# Reshaping an antibody interface against Gar1

The starting design was an antibody Fv set against Gar1, an H/ACA RNA-protein complex protein from a Nitrososphaeria archaeon. Every structure and outcome described here came from computational prediction, and none was measured.

Target sequence: MGAEHAGEILKREELEPLGELFRLLPRTGVLRGNKMPELGEEVYTKDGRSIGYVSDVFGPINGFYIVVRLTSELQELERGSILYRKAGRGQPDPRTPA

Starting design: VH: EVQLVESGGGLVQPGRSLTLSCGASGFTFSSYYMHWVRQAPGKGLEWVSGIDQDGSSTGYADSVKGRFIISRDNAKNSLYLHMRSLTAEDTALYYCAKLYAFSLEKPTDTDYWGQGTLVTVSS VL: QSVLTQPPSVSAAPGQKVAISCSGSTSNIEAMLVSWYQQFPGTAPKLLLYDDDKRPSGIPDRFSGSKSGTSATLGITGLQTGDEAVYFCSTIDAILRAMLFGGGTKLTVL

This is the structural model for those sequences.
Amino acid sequence: MGAEHAGEILKREELEPLGELFRLLPRTGVLRGNKMPELGEEVYTKDGRSIGYVSDVFGPINGFYIVVRLTSELQELERGSILYRKAGRGQPDPRTPA
Amino acid sequence: EVQLVESGGGLVQPGRSLTLSCGASGFTFSSYYMHWVRQAPGKGLEWVSGIDQDGSSTGYADSVKGRFIISRDNAKNSLYLHMRSLTAEDTALYYCAKLYAFSLEKPTDTDYWGQGTLVTVSS
Amino acid sequence: QSVLTQPPSVSAAPGQKVAISCSGSTSNIEAMLVSWYQQFPGTAPKLLLYDDDKRPSGIPDRFSGSKSGTSATLGITGLQTGDEAVYFCSTIDAILRAMLFGGGTKLTVL
Repeated sequence: MGAEHAGEILKREELEPLGELFRLLPRTGVLRGNKMPELGEEVYTKDGRSIGYVSDVFGPINGFYIVVRLTSELQELERGSILYRKAGRGQPDPRTPA
Repeated sequence: EVQLVESGGGLVQPGRSLTLSCGASGFTFSSYYMHWVRQAPGKGLEWVSGIDQDGSSTGYADSVKGRFIISRDNAKNSLYLHMRSLTAEDTALYYCAKLYAFSLEKPTDTDYWGQGTLVTVSS
Repeated sequence: QSVLTQPPSVSAAPGQKVAISCSGSTSNIEAMLVSWYQQFPGTAPKLLLYDDDKRPSGIPDRFSGSKSGTSATLGITGLQTGDEAVYFCSTIDAILRAMLFGGGTKLTVL
């Protein structure tokens, strides 16, 4: 009997914060984030386990509010939890034109 | 001691353009989303526009879309609002703000507002 | 007028309590986080409550927030003359893609 998600477990140094969970629905988490994520990007708990993926972004400034489709039934998520991305993604560059 | 100082307001005729500036100090400006919020005399608050840390993502209230452009220069710790096609409905005190709603920090130092710069659009 | 609806004014005597309502919708107050701002004449707004019911450091516990469905409430007990101000609710609307402020409620302490 194997794990439902036998994917990569990342070490702490491989993670950076994606956002803070403020709304939790049965298969959906909504985060406040500081950086624009990529759609489909894998999302991790603080212990490095994949919990789901970015399914949408929204808000008055696109990308600050993040919708995560939850693909794991982990029991430890609650309002205020920080969720994570792989380190080094989405670094801003104020001098790069669109 | 965070400071946000707006400038560039004044009396302008309808249809004209104006650029507002906001100088920031006392915090790492490039780490935060920044905003313009306005308040017409004797009226409530209206969010006008916001911009992310590097300027790659912006947002506008429907009332100003297509007429106003927010920008920032992180090397100068400065926020700008370029306003075109001004009408009397744009008359307001314009605040430069750092808002909790767009921050992960807890609010011991989350909201900072300048004193505002007055824009009056009148013939 | 404002998507978030507040009474234009409320009043009560010193030492009494008031409740200031903020009515919105499923796409804003119900789905998102509510903040409250206090504004004295001639000054910028000040964050009074955040995340529906949390107080920043320095805000006394006689200020409280609650939310039920599409409505939010700011409660103030032990009213003082120094509480006279305009109070705004604020939240994000997920469909309108806007930051919203209520129309404001002027509190008078008589």

Numbering is sequential along each chain, with no antibody scheme applied. Binder residues are marked heavy or light, and unmarked residues belong to the target.

The Fv covered several target strands and the loop from G59 to G63. Heavy Y33, heavy W47 and heavy F102 gathered around P60, I61 and F64. Light M32 lay across the aromatic rings of F22, F58 and Y65, while target R32 formed a hydrogen bond with heavy Y100 and a salt bridge with light D51. Each step was made from, and compared with, the best design so far, called the reference.

## Step 1: heavy L104M

Heavy L104 in CDR-H3, which rested against E20, R32 and N34, became methionine. The swap was computed to be favorable and entered the reference.

Methionine touched G19, G33 and N34, and heavy Q53 gained a hydrogen bond to N34. The light D51 salt bridge and a hydrogen bond from light R97 to N62 were lost. A flexible, unbranched side chain may have fitted more easily beside the two glycines.

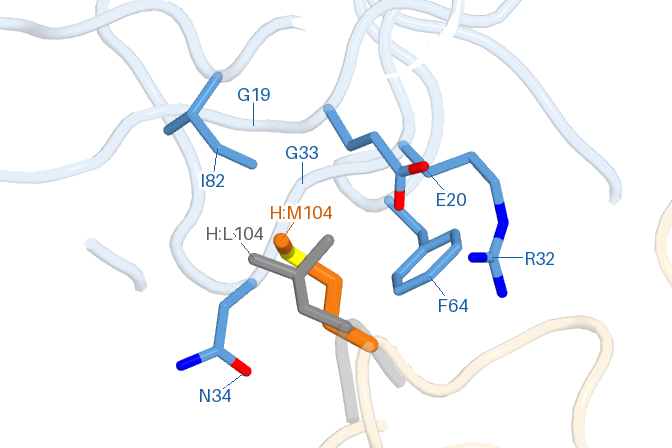
Heavy L104M is shown with the old side chain in gray, the new one in orange, and target residues including G19, G33 and N34 in blue. These views use one predicted model apiece and draw its polar contacts as dashes; the text follows the consensus of the predictions, so the two can differ.

## Step 2: heavy F102Y and light I92V

Heavy F102 in CDR-H3, touching P60, I61 and F64, became tyrosine, and light I92 in CDR-L3, touching P60 and Y65, became valine. Computed to be favorable, the pair was carried forward.

The Fv shifted on the target. Tyrosine lay against E20, R32 and G33, with backbone hydrogen bonds to N34 and N62, while valine met F58, I61 and Y65. The more polar ring plausibly suited its charged neighbors, although neither swap was tested alone.

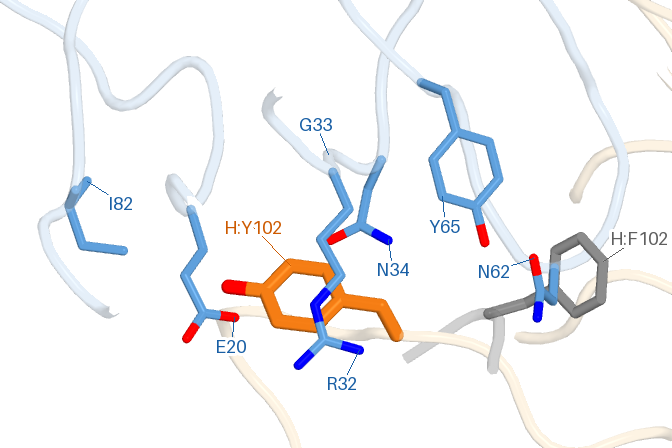
Heavy F102Y is shown with target E20, R32, G33, N34 and N62.

## Step 3: heavy Y102R

Arginine replaced heavy Y102, the ring lying on E20, R32 and G33. This was computed to be strongly unfavorable, and the reference stood.

The Fv could no longer be placed with confidence, so no new contacts could be read. Loss of the ring and a positive charge near R32 were both possible causes.

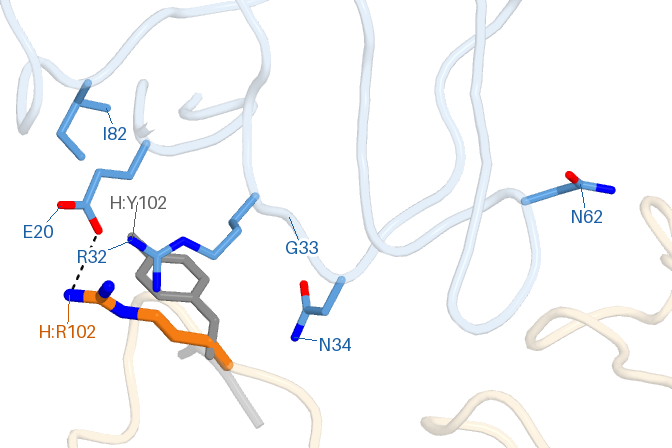
Heavy Y102R appears with target E20, R32 and N34.

## Step 4: heavy S57W

Heavy S57 in CDR-H2, by then against P60 and F64, became tryptophan. Serine was kept, as the swap was computed to be unfavorable.

Tryptophan added contacts with M36 and G59, but heavy Y33 lost its contact with F64 and its hydrogen bond to the N34 backbone. The bulky double ring may have gained surface at a neighbor's expense.

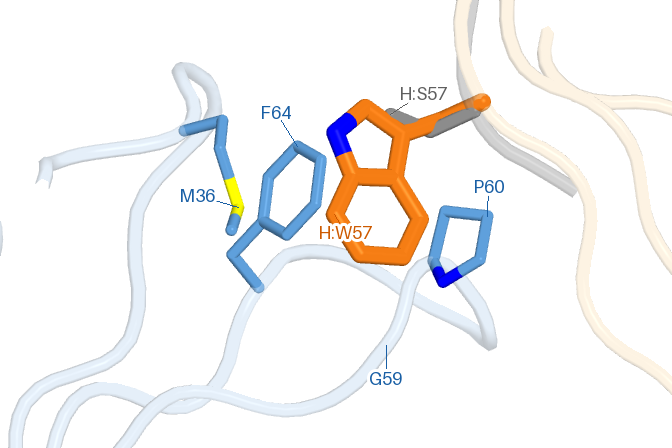
Heavy S57W is drawn with target M36, G59, P60 and F64.

## Step 5: heavy T58A

Heavy T58 in CDR-H2 only grazed G59 and P60 before it became alanine. The swap was computed to be neutral and was not adopted. Alanine still brushed P60, suggesting that the threonine hydroxyl had contributed little.

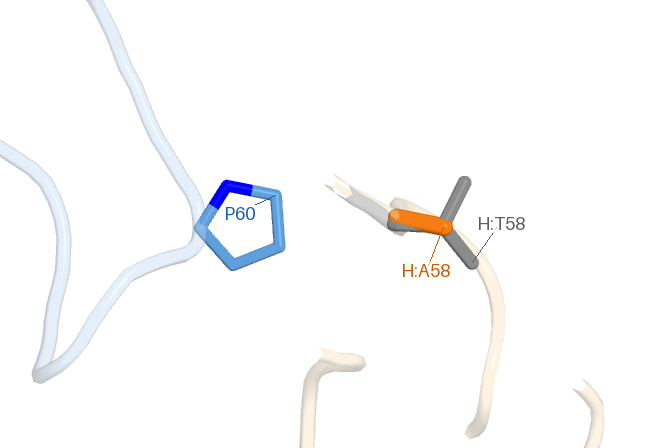
Heavy T58A is shown beside target P60.

## Step 6: heavy Y102H and heavy E105W

In CDR-H3, histidine replaced heavy Y102 at E20, R32 and G33, and tryptophan replaced heavy E105, which had no lasting target contact. Together they were computed to be strongly unfavorable and were dropped.

Histidine hydrogen-bonded to E20 and touched R32, while tryptophan reached P17 and P97. However, the backbone hydrogen bonds from heavy positions 102 and 104 to N34 disappeared. Their loss may have outweighed the gains, though either swap could have been responsible.

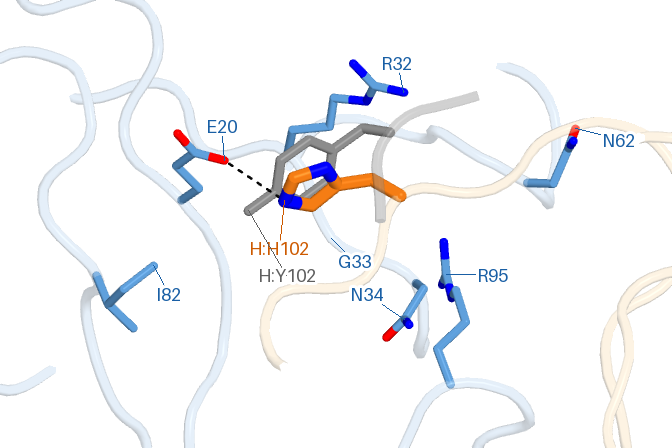
Heavy Y102H is drawn with target E20, R32 and N34.

## Step 7: heavy Y33F and heavy S57N

Heavy Y33 in CDR-H1, which covered P60 through F64 and hydrogen-bonded to the N34 backbone, became phenylalanine. Heavy S57, on P60 and F64, became asparagine. This combination was computed to be favorable and became the reference.

Phenylalanine touched N34, P60, N62, G63 and F64, and asparagine extended to M36. Heavy H35 moved from I61 to N62, which also gained a hydrogen bond with the heavy Y100 backbone. Removing the tyrosine hydroxyl may have let the target loop settle differently, but the credit belonged to the pair.

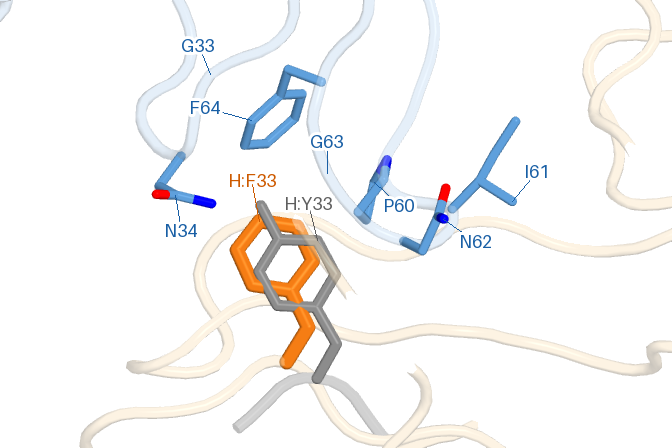
Heavy Y33F appears with target N34 and P60 through F64.

## Step 8: heavy F33S and heavy Y102F

Serine replaced heavy F33, which covered N34, F64 and much of the target loop, while heavy Y102, on E20 and R32, returned to phenylalanine. The result was computed to be strongly unfavorable, and neither swap was kept.

The Fv changed position. Serine touched only F64, and heavy F102 lay on P60 and F64, much as at the start. Removing one ring probably vacated space that the other filled, at the cost of its own contacts.

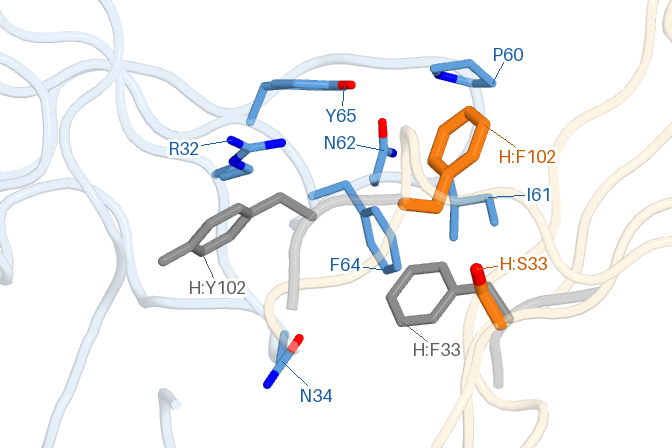
Heavy F33S and heavy Y102F are shown with target R32, N34, P60 and F64.

## Step 9: light D93Q and light M99L

In CDR-L3, light D93, which skimmed F58, became glutamine, and light M99, against I61 and N62, became leucine. The reference held, because the pair was computed to be unfavorable.

Glutamine made no persistent contact, and leucine kept only I61. Target N62 also lost its contact with heavy H35 and its hydrogen bond to heavy Y100. Branched leucine may have lacked methionine's reach, though its effect was not isolated.

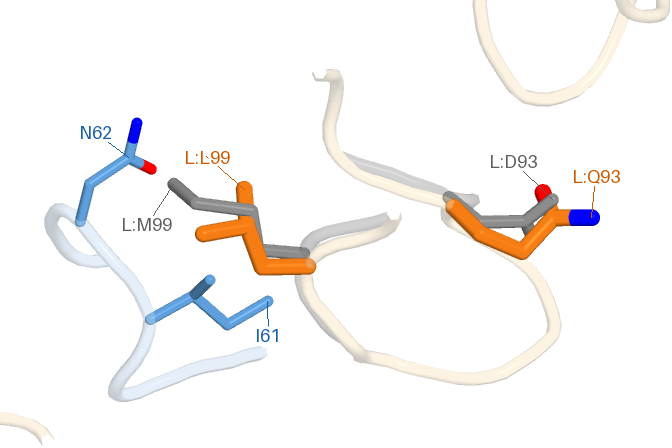
Light M99L and light D93Q are drawn with target I61 and N62.

## Step 10: light D51E

Light D51 in CDR-L2, which had regained its salt bridge with R32, was lengthened to glutamate. That swap was computed to be unfavorable, so aspartate stayed.

The salt bridge survived, but heavy Y100 lost its hydrogen bond to R32, and heavy H35 slipped from N62 to I61. The extra methylene may have displaced the arginine from a position where both chains could hold it.

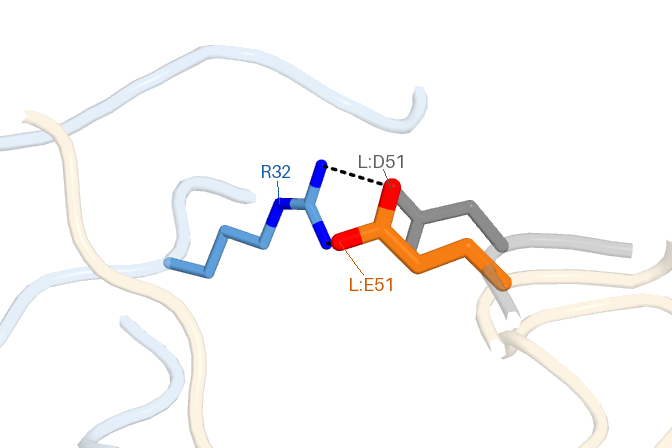
Light D51E is shown with target R32.

## Step 11: light A94Q

Glutamine replaced light A94, a CDR-L3 residue resting on F58. Computed to be neutral, the swap was set aside. Glutamine also rested on F58, and its amide apparently found no partner.

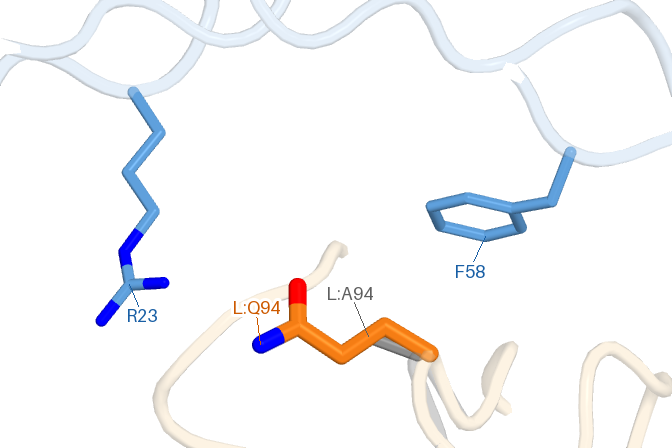
Light A94Q appears with target R23 and F58.

## Step 12: heavy F33L and light R97H

Heavy F33, spanning N34, the target loop and F64, became leucine. Light R97 in CDR-L3, which formed a salt bridge with D56 and leaned on F58, became histidine. These swaps were computed to be unfavorable and were discarded.

Leucine reached only N62. Histidine kept F58 but offered D56 a hydrogen bond in place of the salt bridge. Reduced loop coverage, loss of the charge pair, or both could have explained the decline.

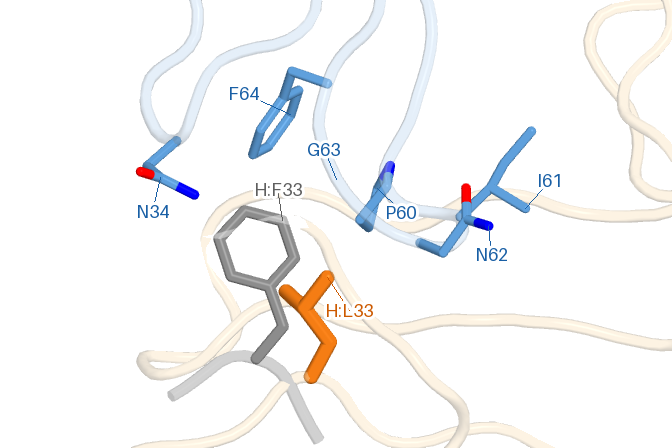
Heavy F33L is drawn with target N34, P60, N62 and F64.

## Step 13: heavy N57F

Heavy N57, in contact with M36, P60 and F64, became phenylalanine. The effect was computed to be neutral, and asparagine remained. The ring touched the same residues, suggesting that the site did not depend on an amide and had room for a ring smaller than tryptophan's.

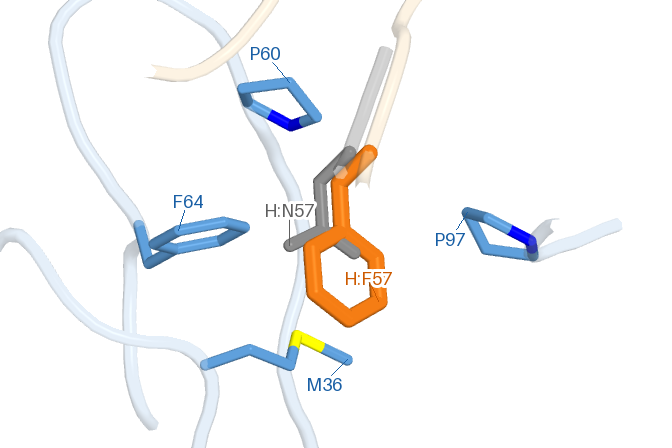
Heavy N57F is shown with target M36, P60 and F64.

## Step 14: heavy D52I and light A31W

Isoleucine replaced heavy D52 in CDR-H2, beside F64, and tryptophan replaced light A31 in CDR-L1, beside R23. The pair was computed to be unfavorable, leaving the reference unchanged.

Isoleucine added P60, while tryptophan touched L25 and V30 and made a backbone hydrogen bond to R23. Light K67 also came close to R23, so repulsion between positive charges may have outweighed the added packing.

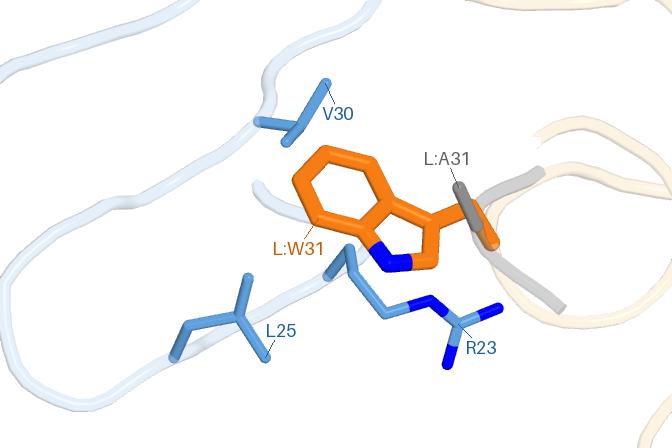
Light A31W appears with target R23, L25 and V30.

## Step 15: heavy Y32D

Heavy Y32 in CDR-H1, which had no consistent contact with the target, became aspartate. This was computed to be neutral and was not retained. Aspartate likewise stayed clear of the target, and gains nearby, including a hydrogen bond from heavy Q53 to the N34 backbone, brought no evident benefit.

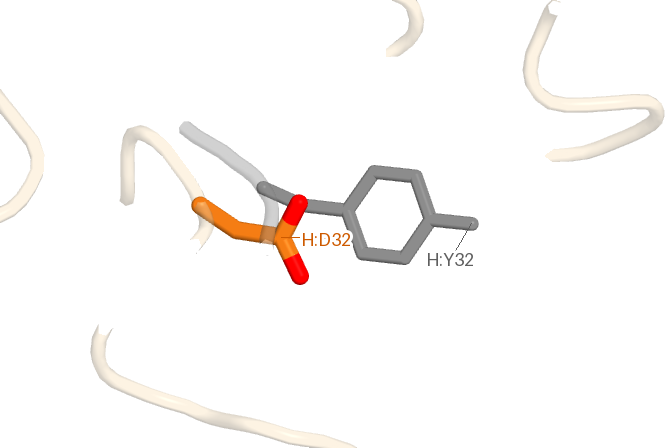
Heavy Y32D is shown with no target residue near enough to draw.

## Step 16: heavy F33Y and light A94M

Heavy F33, over N34 and the target loop, returned to tyrosine, and light A94, on F58, became methionine. Computed to be unfavorable, the combination was dropped.

Methionine still touched only F58. Tyrosine recovered its hydrogen bond to the N34 backbone, but heavy H35 and heavy Y100 lost their hold on N62. This mirrored step 7 and hinted that the hydroxyl was costly, although a second swap was present both times.

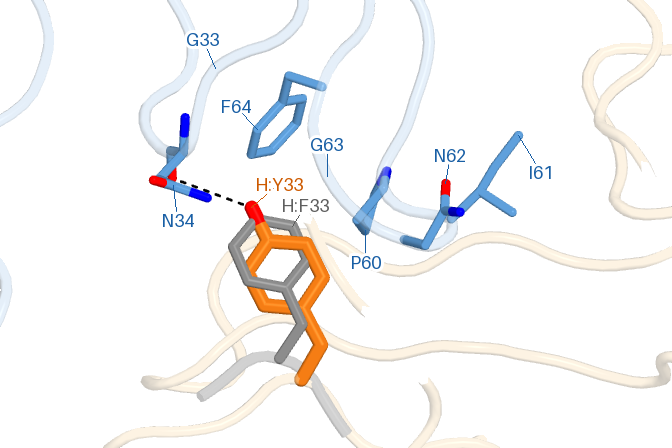
Heavy F33Y is drawn with target N34, P60, N62 and F64.

## Step 17: light A31Y

Tyrosine replaced light A31, which lay against R23. The reference kept alanine, since the swap was computed to be neutral. The ring retained R23 and added V30, while light V92 lost F58, so gain and loss may have cancelled.

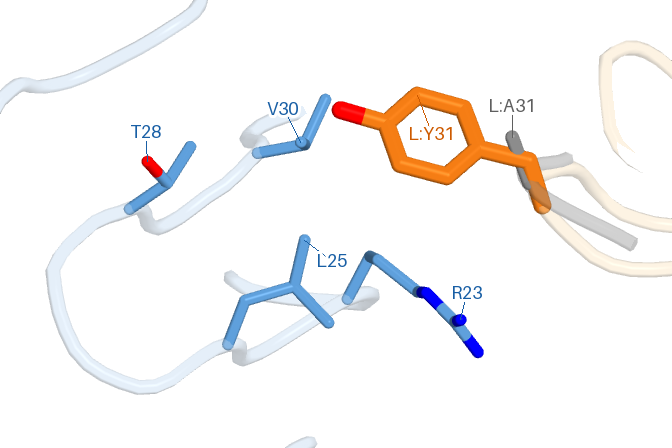
Light A31Y is shown with target R23, L25, T28 and V30.

## Step 18: heavy S103D

Heavy S103 in CDR-H3, in faint contact with N34, became aspartate. The swap was computed to be neutral and was left out. Aspartate touched N34 just as lightly, and its charge seemed to find no partner.

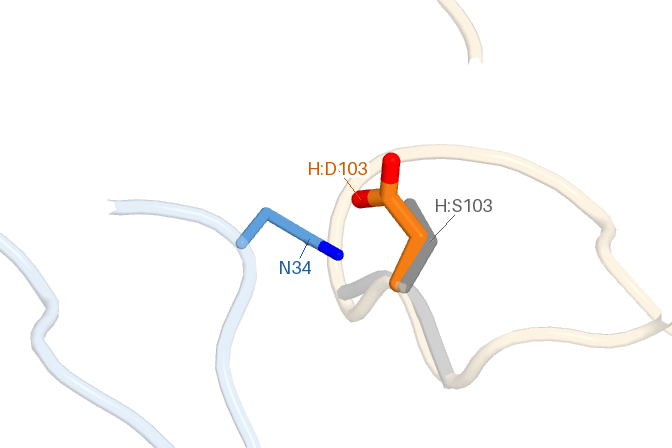
Heavy S103D appears beside target N34.

## The final design

The best design was the reference set in step 7. It carried heavy Y33F, heavy S57N, heavy F102Y, heavy L104M and light I92V. Relative to the start it was computed to be strongly favorable, and its interface was predicted with confidence.

Final design: VH: EVQLVESGGGLVQPGRSLTLSCGASGFTFSSYFMHWVRQAPGKGLEWVSGIDQDGSNTGYADSVKGRFIISRDNAKNSLYLHMRSLTAEDTALYYCAKLYAYSMEKPTDTDYWGQGTLVTVSS VL: QSVLTQPPSVSAAPGQKVAISCSGSTSNIEAMLVSWYQQFPGTAPKLLLYDDDKRPSGIPDRFSGSKSGTSATLGITGLQTGDEAVYFCSTVDAILRAMLFGGGTKLTVL

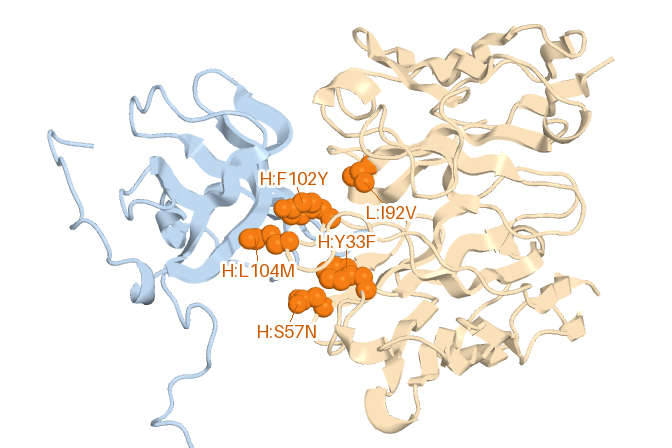
The whole final complex is shown with the target in pale blue, the binder in pale orange, and side chains that differ from the start as orange spheres.

## What this target wants from a binder

The predictions favored broad coverage of target P60 through F64. Phenylalanine at heavy 33 supplied it, while heavy H35, the heavy Y100 backbone and light M99 surrounded N62. Around E20, R32 and N34, they favored tyrosine at heavy 102, with flexible methionine nearby at heavy 104 and the short acid aspartate at light 51 to pair with R32. Hydrophobic side chains at light 32 and light 92 covered F58 and Y65 in the best design, and arginine at light 97 paired with D56. Several of these preferences came from paired swaps and remained tentative.

Heavy positions 32, 58 and 103 tolerated the single swaps tried, as did light 31 and light 94. The predictions argued against designs that shrank heavy 33, replaced tyrosine at heavy 102, lengthened the acid at light 51, put tryptophan at heavy 57 or brought positive charge near R23. They favored preserving the network around R32, N34 and N62 over adding bulk at its edges.